Designing a minibinder against thioredoxin

The target is thioredoxin from Planomicrobium sp. YIM 101495.

Target sequence: MAIVHGTDQNFKQEIAEGLVLVDFWATWCGPCKMIAPVLEELDAEMSDKVKIVKVDVDENQGTASDYGIMSIPTLLLMKDGETVDKVVGFRPKEALAELVNQHA

Starting minibinder: SRFADALFIQRFLHENGFSEEAFEEFVEFAENVDDDDAFREVRELAEEAERSGMSEEEFRERFREIAEEYLRRR

Backbone model:
Amino acid sequence: MAIVHGTDQNFKQEIAEGLVLVDFWATWCGPCKMIAPVLEELDAEMSDKVKIVKVDVDENQGTASDYGIMSIPTLLLMKDGETVDKVVGFRPKEALAELVNQHA
Amino acid sequence: SRFADALFIQRFLHENGFSEEAFEEFVEFAENVDDDDAFREVRELAEEAERSGMSEEEFRERFREIAEEYLRRR
Repeated sequence: MAIVHGTDQNFKQEIAEGLVLVDFWATWCGPCKMIAPVLEELDAEMSDKVKIVKVDVDENQGTASDYGIMSIPTLLLMKDGETVDKVVGFRPKEALAELVNQHA
Repeated sequence: SRFADALFIQRFLHENGFSEEAFEEFVEFAENVDDDDAFREVRELAEEAERSGMSEEEFRERFREIAEEYLRRR
């Protein structure tokens, strides 16, 4: 399973069904870079439970604005197109896995 | 919009080599203030800082003055 790159054109389709963890990031954001390997590990271990979508906020300002992203990194946990949880800042893999399991 | 202004300000802090403390201080403001004018004022401060070579110390002092003004109005 590969991590999906969300865009202003595909985002609503990519989050429409199931449990989706969305990572809002930018290339200039140091803490965002620390999350990237965490998400690769989470995907390898939990892709049967959660889909991971990454959104570059510089390239996709429409999506970031639509979901009220005021700072990065911000992760949204979405279930069937609705936001069910929000995490601001870096979190280790175990914390994100626990969040996913709470809503699976 | 305040969303675009917020991202501009975060990028400014990064590109000008400001400390993680400055970044964290802005994130706290951004997650607790819901006022378009507040974000516009901070963005204008950032633009002034780029033009003038403003120090991190001066930027943070002036940023706190703006933040306090809007928090006092709540």

All structures and binding effects described here are computed predictions, and however plausible, none has been measured.

The first variant combines A6L in the binder's first helix with F39L in its third. Both original residues rest against the target's M70. Predicted affinity decreases sharply, and the starting design remains the reference. No reliable bound arrangement emerges, so there are no new contacts to inspect. The fit around M70 may be sensitive to shape, but neither edit can be blamed individually.

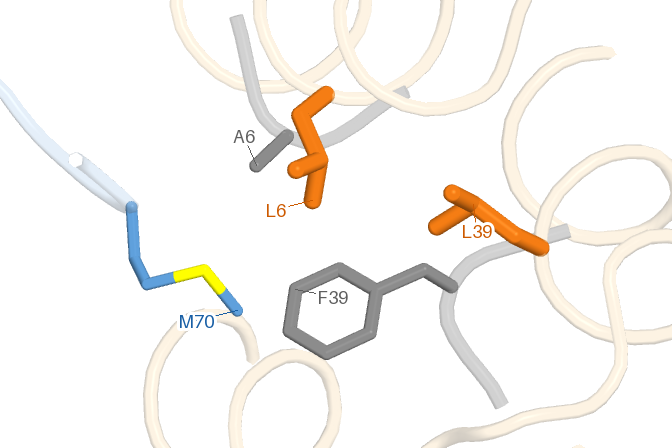
A6L and F39L beside the target's M70, with old side chains in gray, new ones in orange and target residues in blue. Only one of the repeated predictions is pictured each time, with dashes for its possible hydrogen bonds; the text goes by what most predictions agree on, which may be fewer bonds.

Next come E20M and F23Y in the second helix. E20 has no stable contact with the target, and F23 only grazes its I72. The pair is expected to help, and becomes the reference. Y23 hydrogen-bonds to the backbone of I72, while M20 brushes the target's P31. The added hydroxyl plausibly anchors the ring to an exposed backbone group, although the methionine may share the credit.

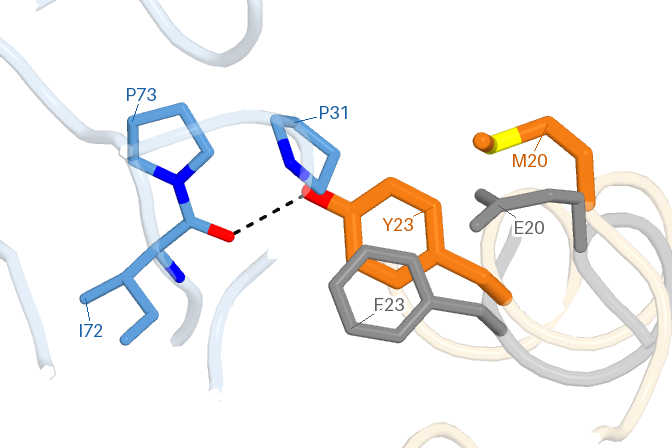
F23Y and E20M with the target's P31, I72 and P73.

Q10F replaces a first-helix glutamine that lies against the target's W28 and I72 and hydrogen-bonds to the I72 backbone. This is expected to hurt badly. The phenylalanine touches the target's W28 and S71 but loses I72 altogether, suggesting that a rigid ring cannot follow the glutamine's path.

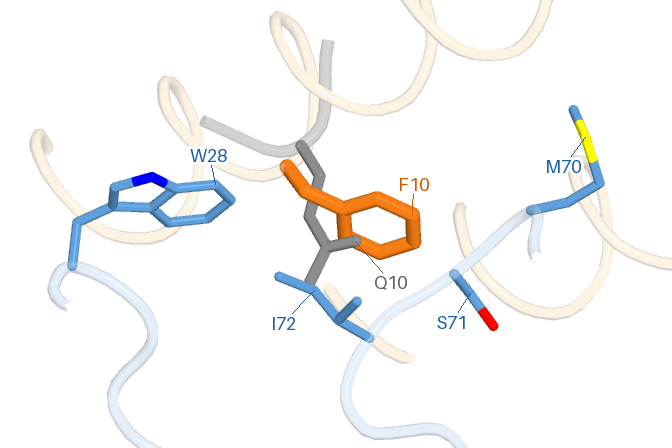
Q10F with the target's W28, M70, S71 and I72.

V27L lengthens a second-helix residue that lightly touches the target's S71 and V88. Predicted affinity decreases steeply. The leucine does pack against S71, and the binder's Q10 gains a hydrogen bond to the target's M70 backbone, so the contacts do not explain the loss.

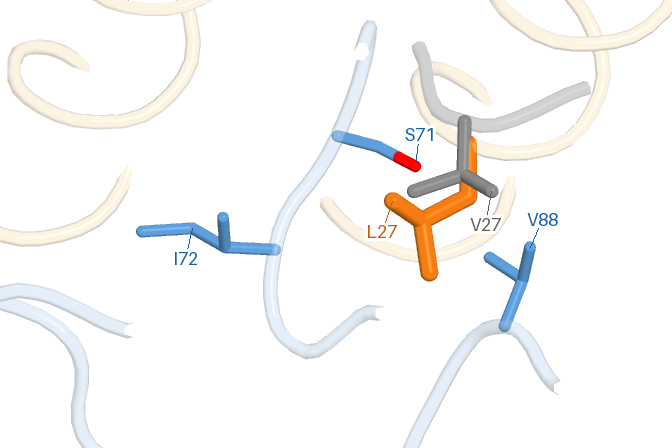
V27L with the target's S71, I72 and V88.

In the first helix, L7 sits against the target's V57. With L7Y, predicted affinity decreases. The tyrosine spreads over the target's W28, V57 and D58 and hydrogen-bonds to D58, while the binder's F3 loses the target's I69. The larger ring may gain its contacts at the expense of its neighbor's fit.

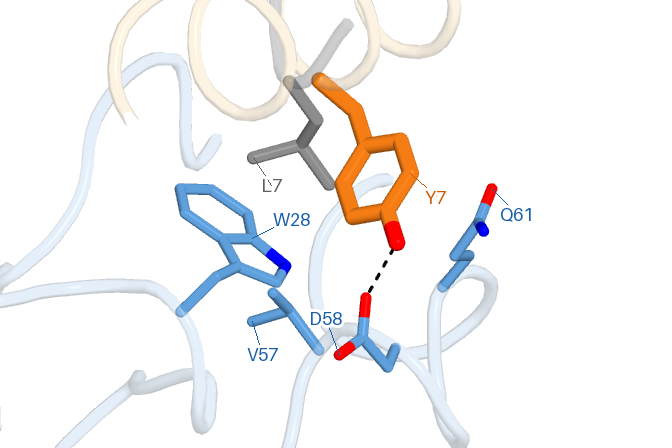
L7Y with the target's W28, V57, D58 and Q61.

Q10L puts an aliphatic side chain in place of the glutamine that contacts the target's W28 and bonds to its I72 backbone. The result is a large decrease in predicted affinity. Like phenylalanine, leucine touches the target's W28 and S71 without reaching I72, so hydrophobicity alone seems insufficient here.

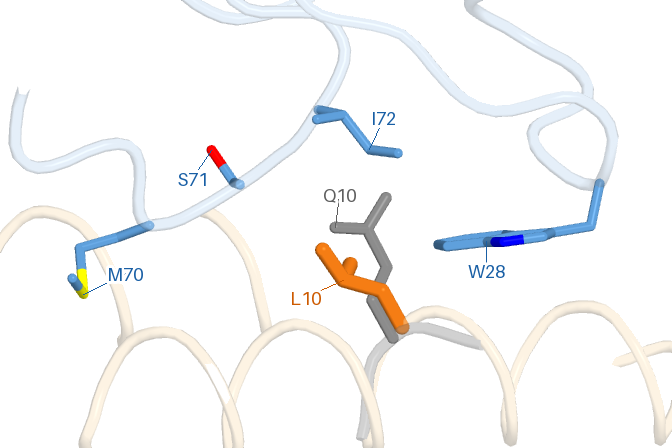
Q10L with the target's W28, M70, S71 and I72.

Further along the first helix, H14 leans on the target's W28. H14N leaves predicted affinity essentially unchanged, and the edit is not kept. Asparagine preserves the W28 contact, which apparently does not require a ring.

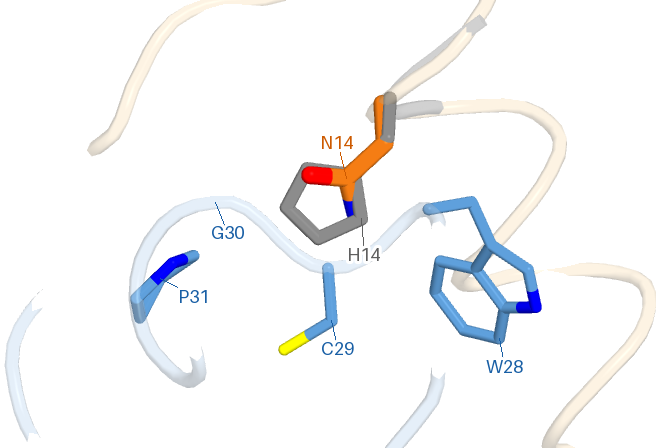
H14N with the target's W28, C29, G30 and P31.

H14Q replaces the same histidine on W28 with a longer amide. Predicted affinity increases, making this variant the reference. Q14 still touches W28, and the binder's M20 settles against the target's P31. The binder's F3 also shifts toward the target's G68 and M70, away from Q61, A64 and I69. Glutamine's extra reach over asparagine may allow better seating, though its own contacts reveal little.

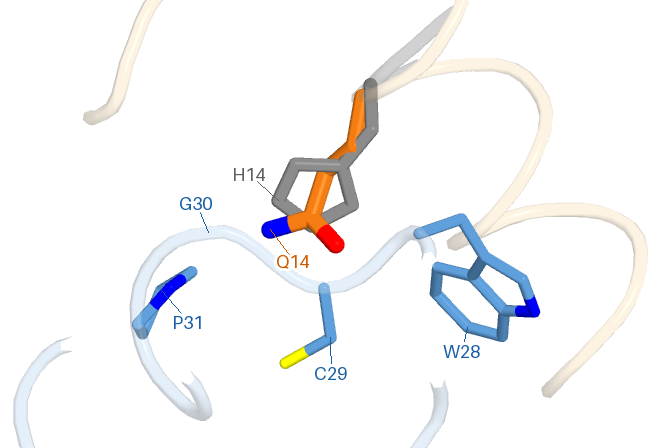
H14Q with the target's W28, C29, G30 and P31.

A30M enlarges a second-helix alanine that just meets the target's M70. The edit is expected to hurt considerably. The new methionine packs against M70, but the binder's M20 and Y23 both leave the target's P31, and Y23 loses its hydrogen bond to I72. The added bulk probably levers the helix away from the target.

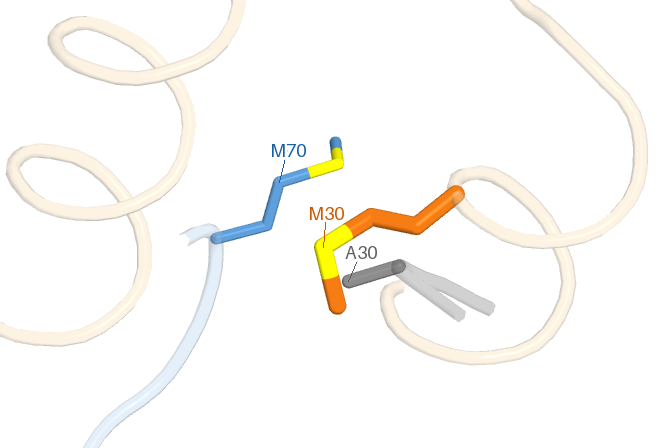
A30M beside the target's M70.

Q10M again exchanges the glutamine that touches the target's W28 and I72 and bonds to the latter's backbone. It is expected to help, and is carried into the reference. M10 packs against the target's W28, S71 and I72, while the binder's F3 moves onto V57, A64 and I69 and off S65 and G68. The glutamine's hydrogen bond is evidently dispensable. Methionine is similarly long, flexible and slender, which likely lets it retain the I72 contact that leucine and phenylalanine miss.

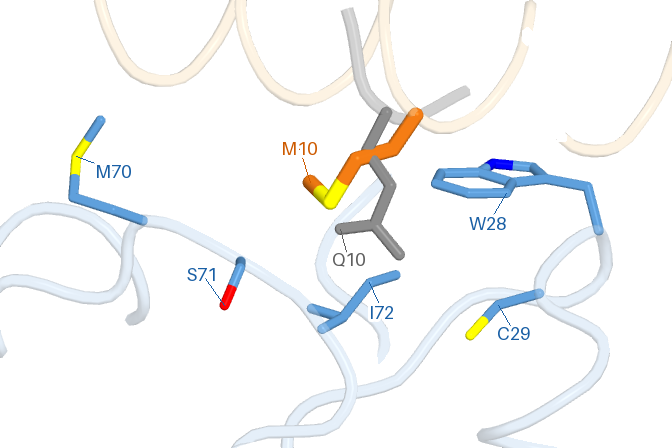
Q10M with the target's W28, C29, M70, S71 and I72.

The next variant pairs V27A with A30I in the second helix, where V27 rests on the target's S71 and A30 on its M70. Predicted affinity decreases drastically, and the complex has no dependable modelled structure. Crowding at position 30 would agree with A30M, but the packing removed at position 27 could matter too.

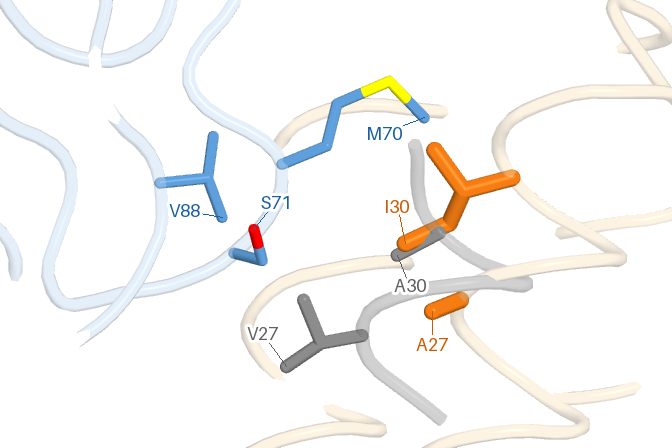
A30I and V27A with the target's M70, S71 and V88.

L7I and M10Y are tried together. At this point L7 contacts the target's W28, V57 and Q61, and M10 its W28, S71 and I72. The combination is expected to hurt. I7 retains only W28. Y10 touches W28, M70 and S71 and hydrogen-bonds to the M70 backbone, but gives up I72. Either loss of packing could be responsible, and the new bond does not appear to compensate.

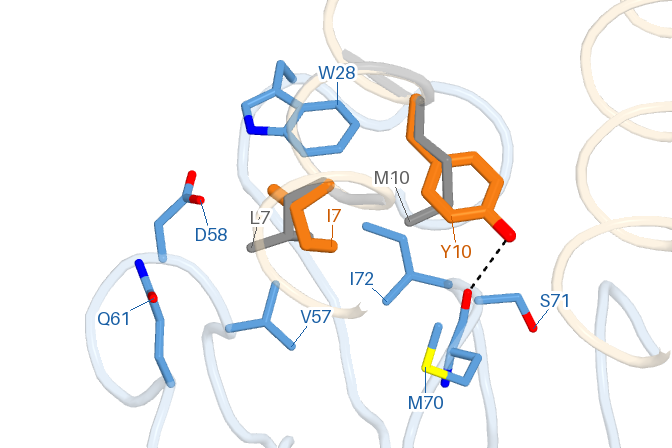
M10Y and L7I with the target's W28, V57, D58, Q61, M70, S71 and I72.

A4G and A30N alter two binder alanines, the first skimming the target's Q61 and the second lying on its M70. Predicted affinity decreases greatly. G4 has no lasting target contact, while N30 both touches M70 and hydrogen-bonds to its backbone. Asparagine may be too large for the space, or glycine may weaken the first helix, and this variant cannot separate the two.

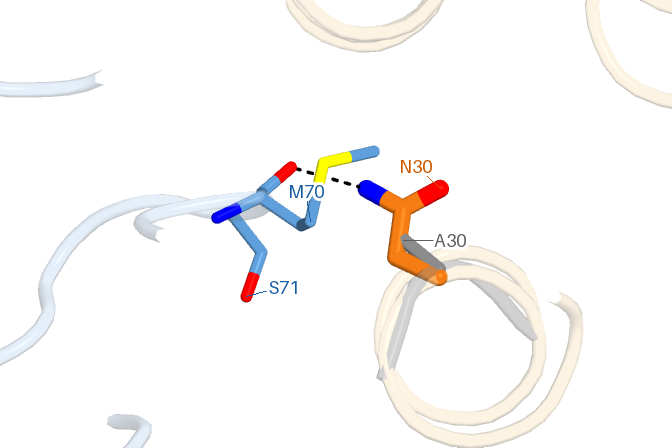
A30N with the target's M70 and S71.

D34R reverses the charge of a binder loop residue with no persistent target contact. Predicted affinity stays about level, and the reference stands. The arginine finds no partner either, which probably accounts for the indifference.

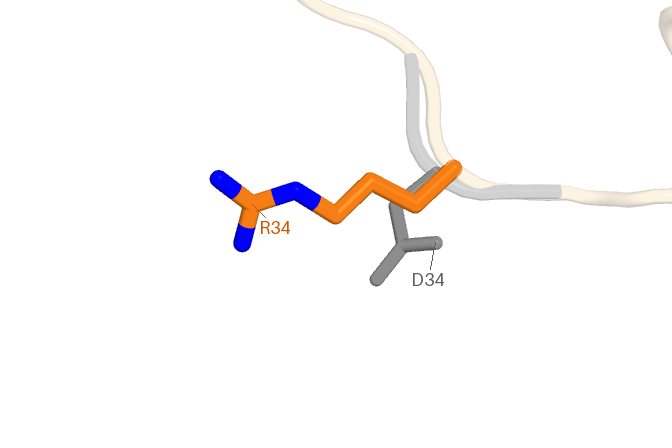
D34R, with no target residue near enough to be drawn.

A30G removes the methyl group that the binder presents to the target's M70. This is expected to hurt substantially. Glycine scarcely reaches M70, and the binder's E31 loses its hydrogen bond to the target's S71. Since larger residues also fare poorly, alanine seems to fill a tight space, and it favors a helix more than glycine does.

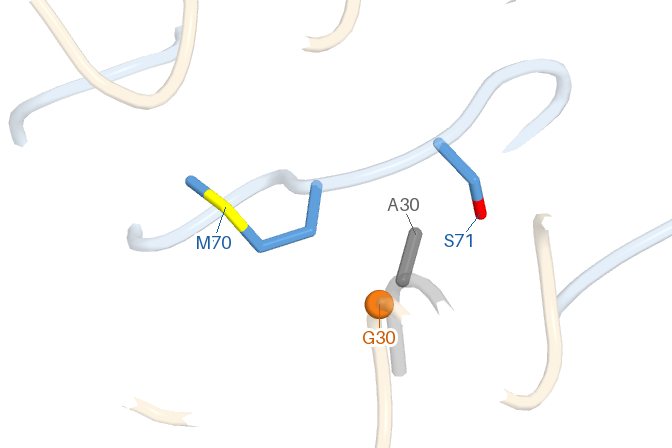
A30G with the target's M70 and S71.

E65R is a charge reversal in the binder's fourth helix, at a glutamate that does not engage the target. There is no appreciable change in predicted affinity, and the edit is dropped. R65 also stays clear of the target, so little effect is unsurprising, although the binder's Y23 slips off the target's P31.

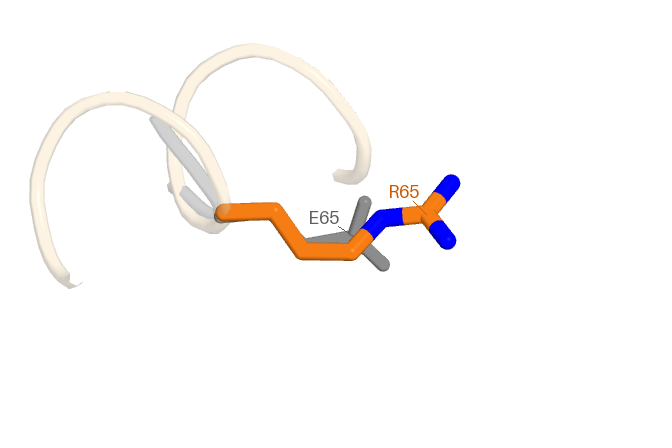
E65R, with no target residue within drawing distance.

Y23T shortens the second-helix tyrosine that lies on the target's P31 and hydrogen-bonds to its I72 backbone. A large decrease in predicted affinity follows. Threonine makes no stable target contact, and the binder's F3 moves off the target's V57, A64 and I69. A hydroxyl here seems useful only on a side chain long enough to deliver it.

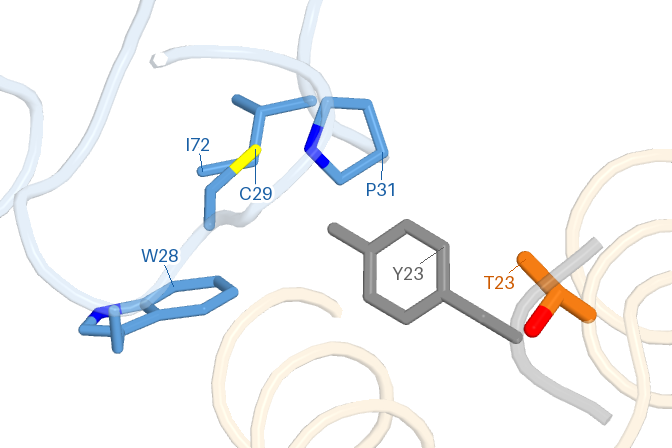
Y23T with the target's W28, C29, P31 and I72.

The best design overall is the Q10M variant, which also carries E20M, F23Y and H14Q. Its predicted affinity is far higher than that of the start, and its interface is modelled with confidence.

Final sequence: SRFADALFIMRFLQENGFSMEAYEEFVEFAENVDDDDAFREVRELAEEAERSGMSEEEFRERFREIAEEYLRRR

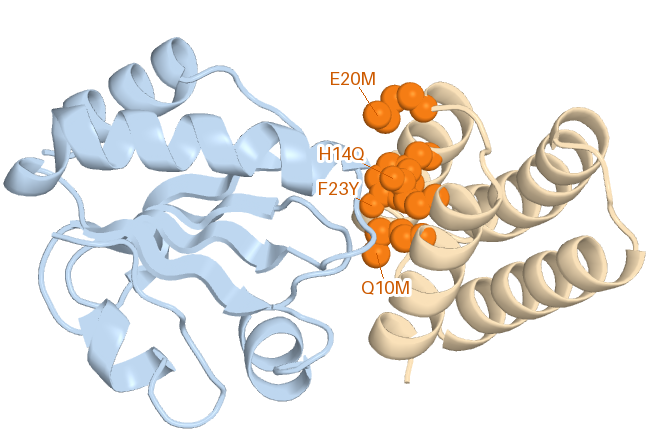
The final complex, with the target in pale blue, the binder in pale orange and side chains that differ from the start as orange spheres.

The predictions favor a binder that fits closely around the target's W28 and its stretch from M70 to I72. On the first helix, they favor a long, unbranched hydrophobic residue at position 10, leucine at 7 against the target's W28, V57 and Q61, and glutamine at 14, which in the final model touches W28 and bonds to the target's G30 backbone. The binder's F3 covers the largely hydrophobic patch of V57, A64, I69 and M70, while its R2 and F39 flank M70 and its R11 lies on W28, though none of these is tested alone.

On the second helix, the predictions favor tyrosine at 23 to reach the target's I72 backbone, accompanied by methionine at 20 on the target's P31, with valine at 27 against S71 and alanine at 30 against M70. The binder's E31, never varied, adds a hydrogen bond to the target's S71 and a salt bridge to its K86. The models argue against rings or leucine at 10, tyrosine at 7, a short residue at 23, leucine at 27, and either enlarging or removing the methyl at 30. Charge reversals away from the interface bring no predicted gain, and an extra hydrogen bond does not seem to make up for a poor fit.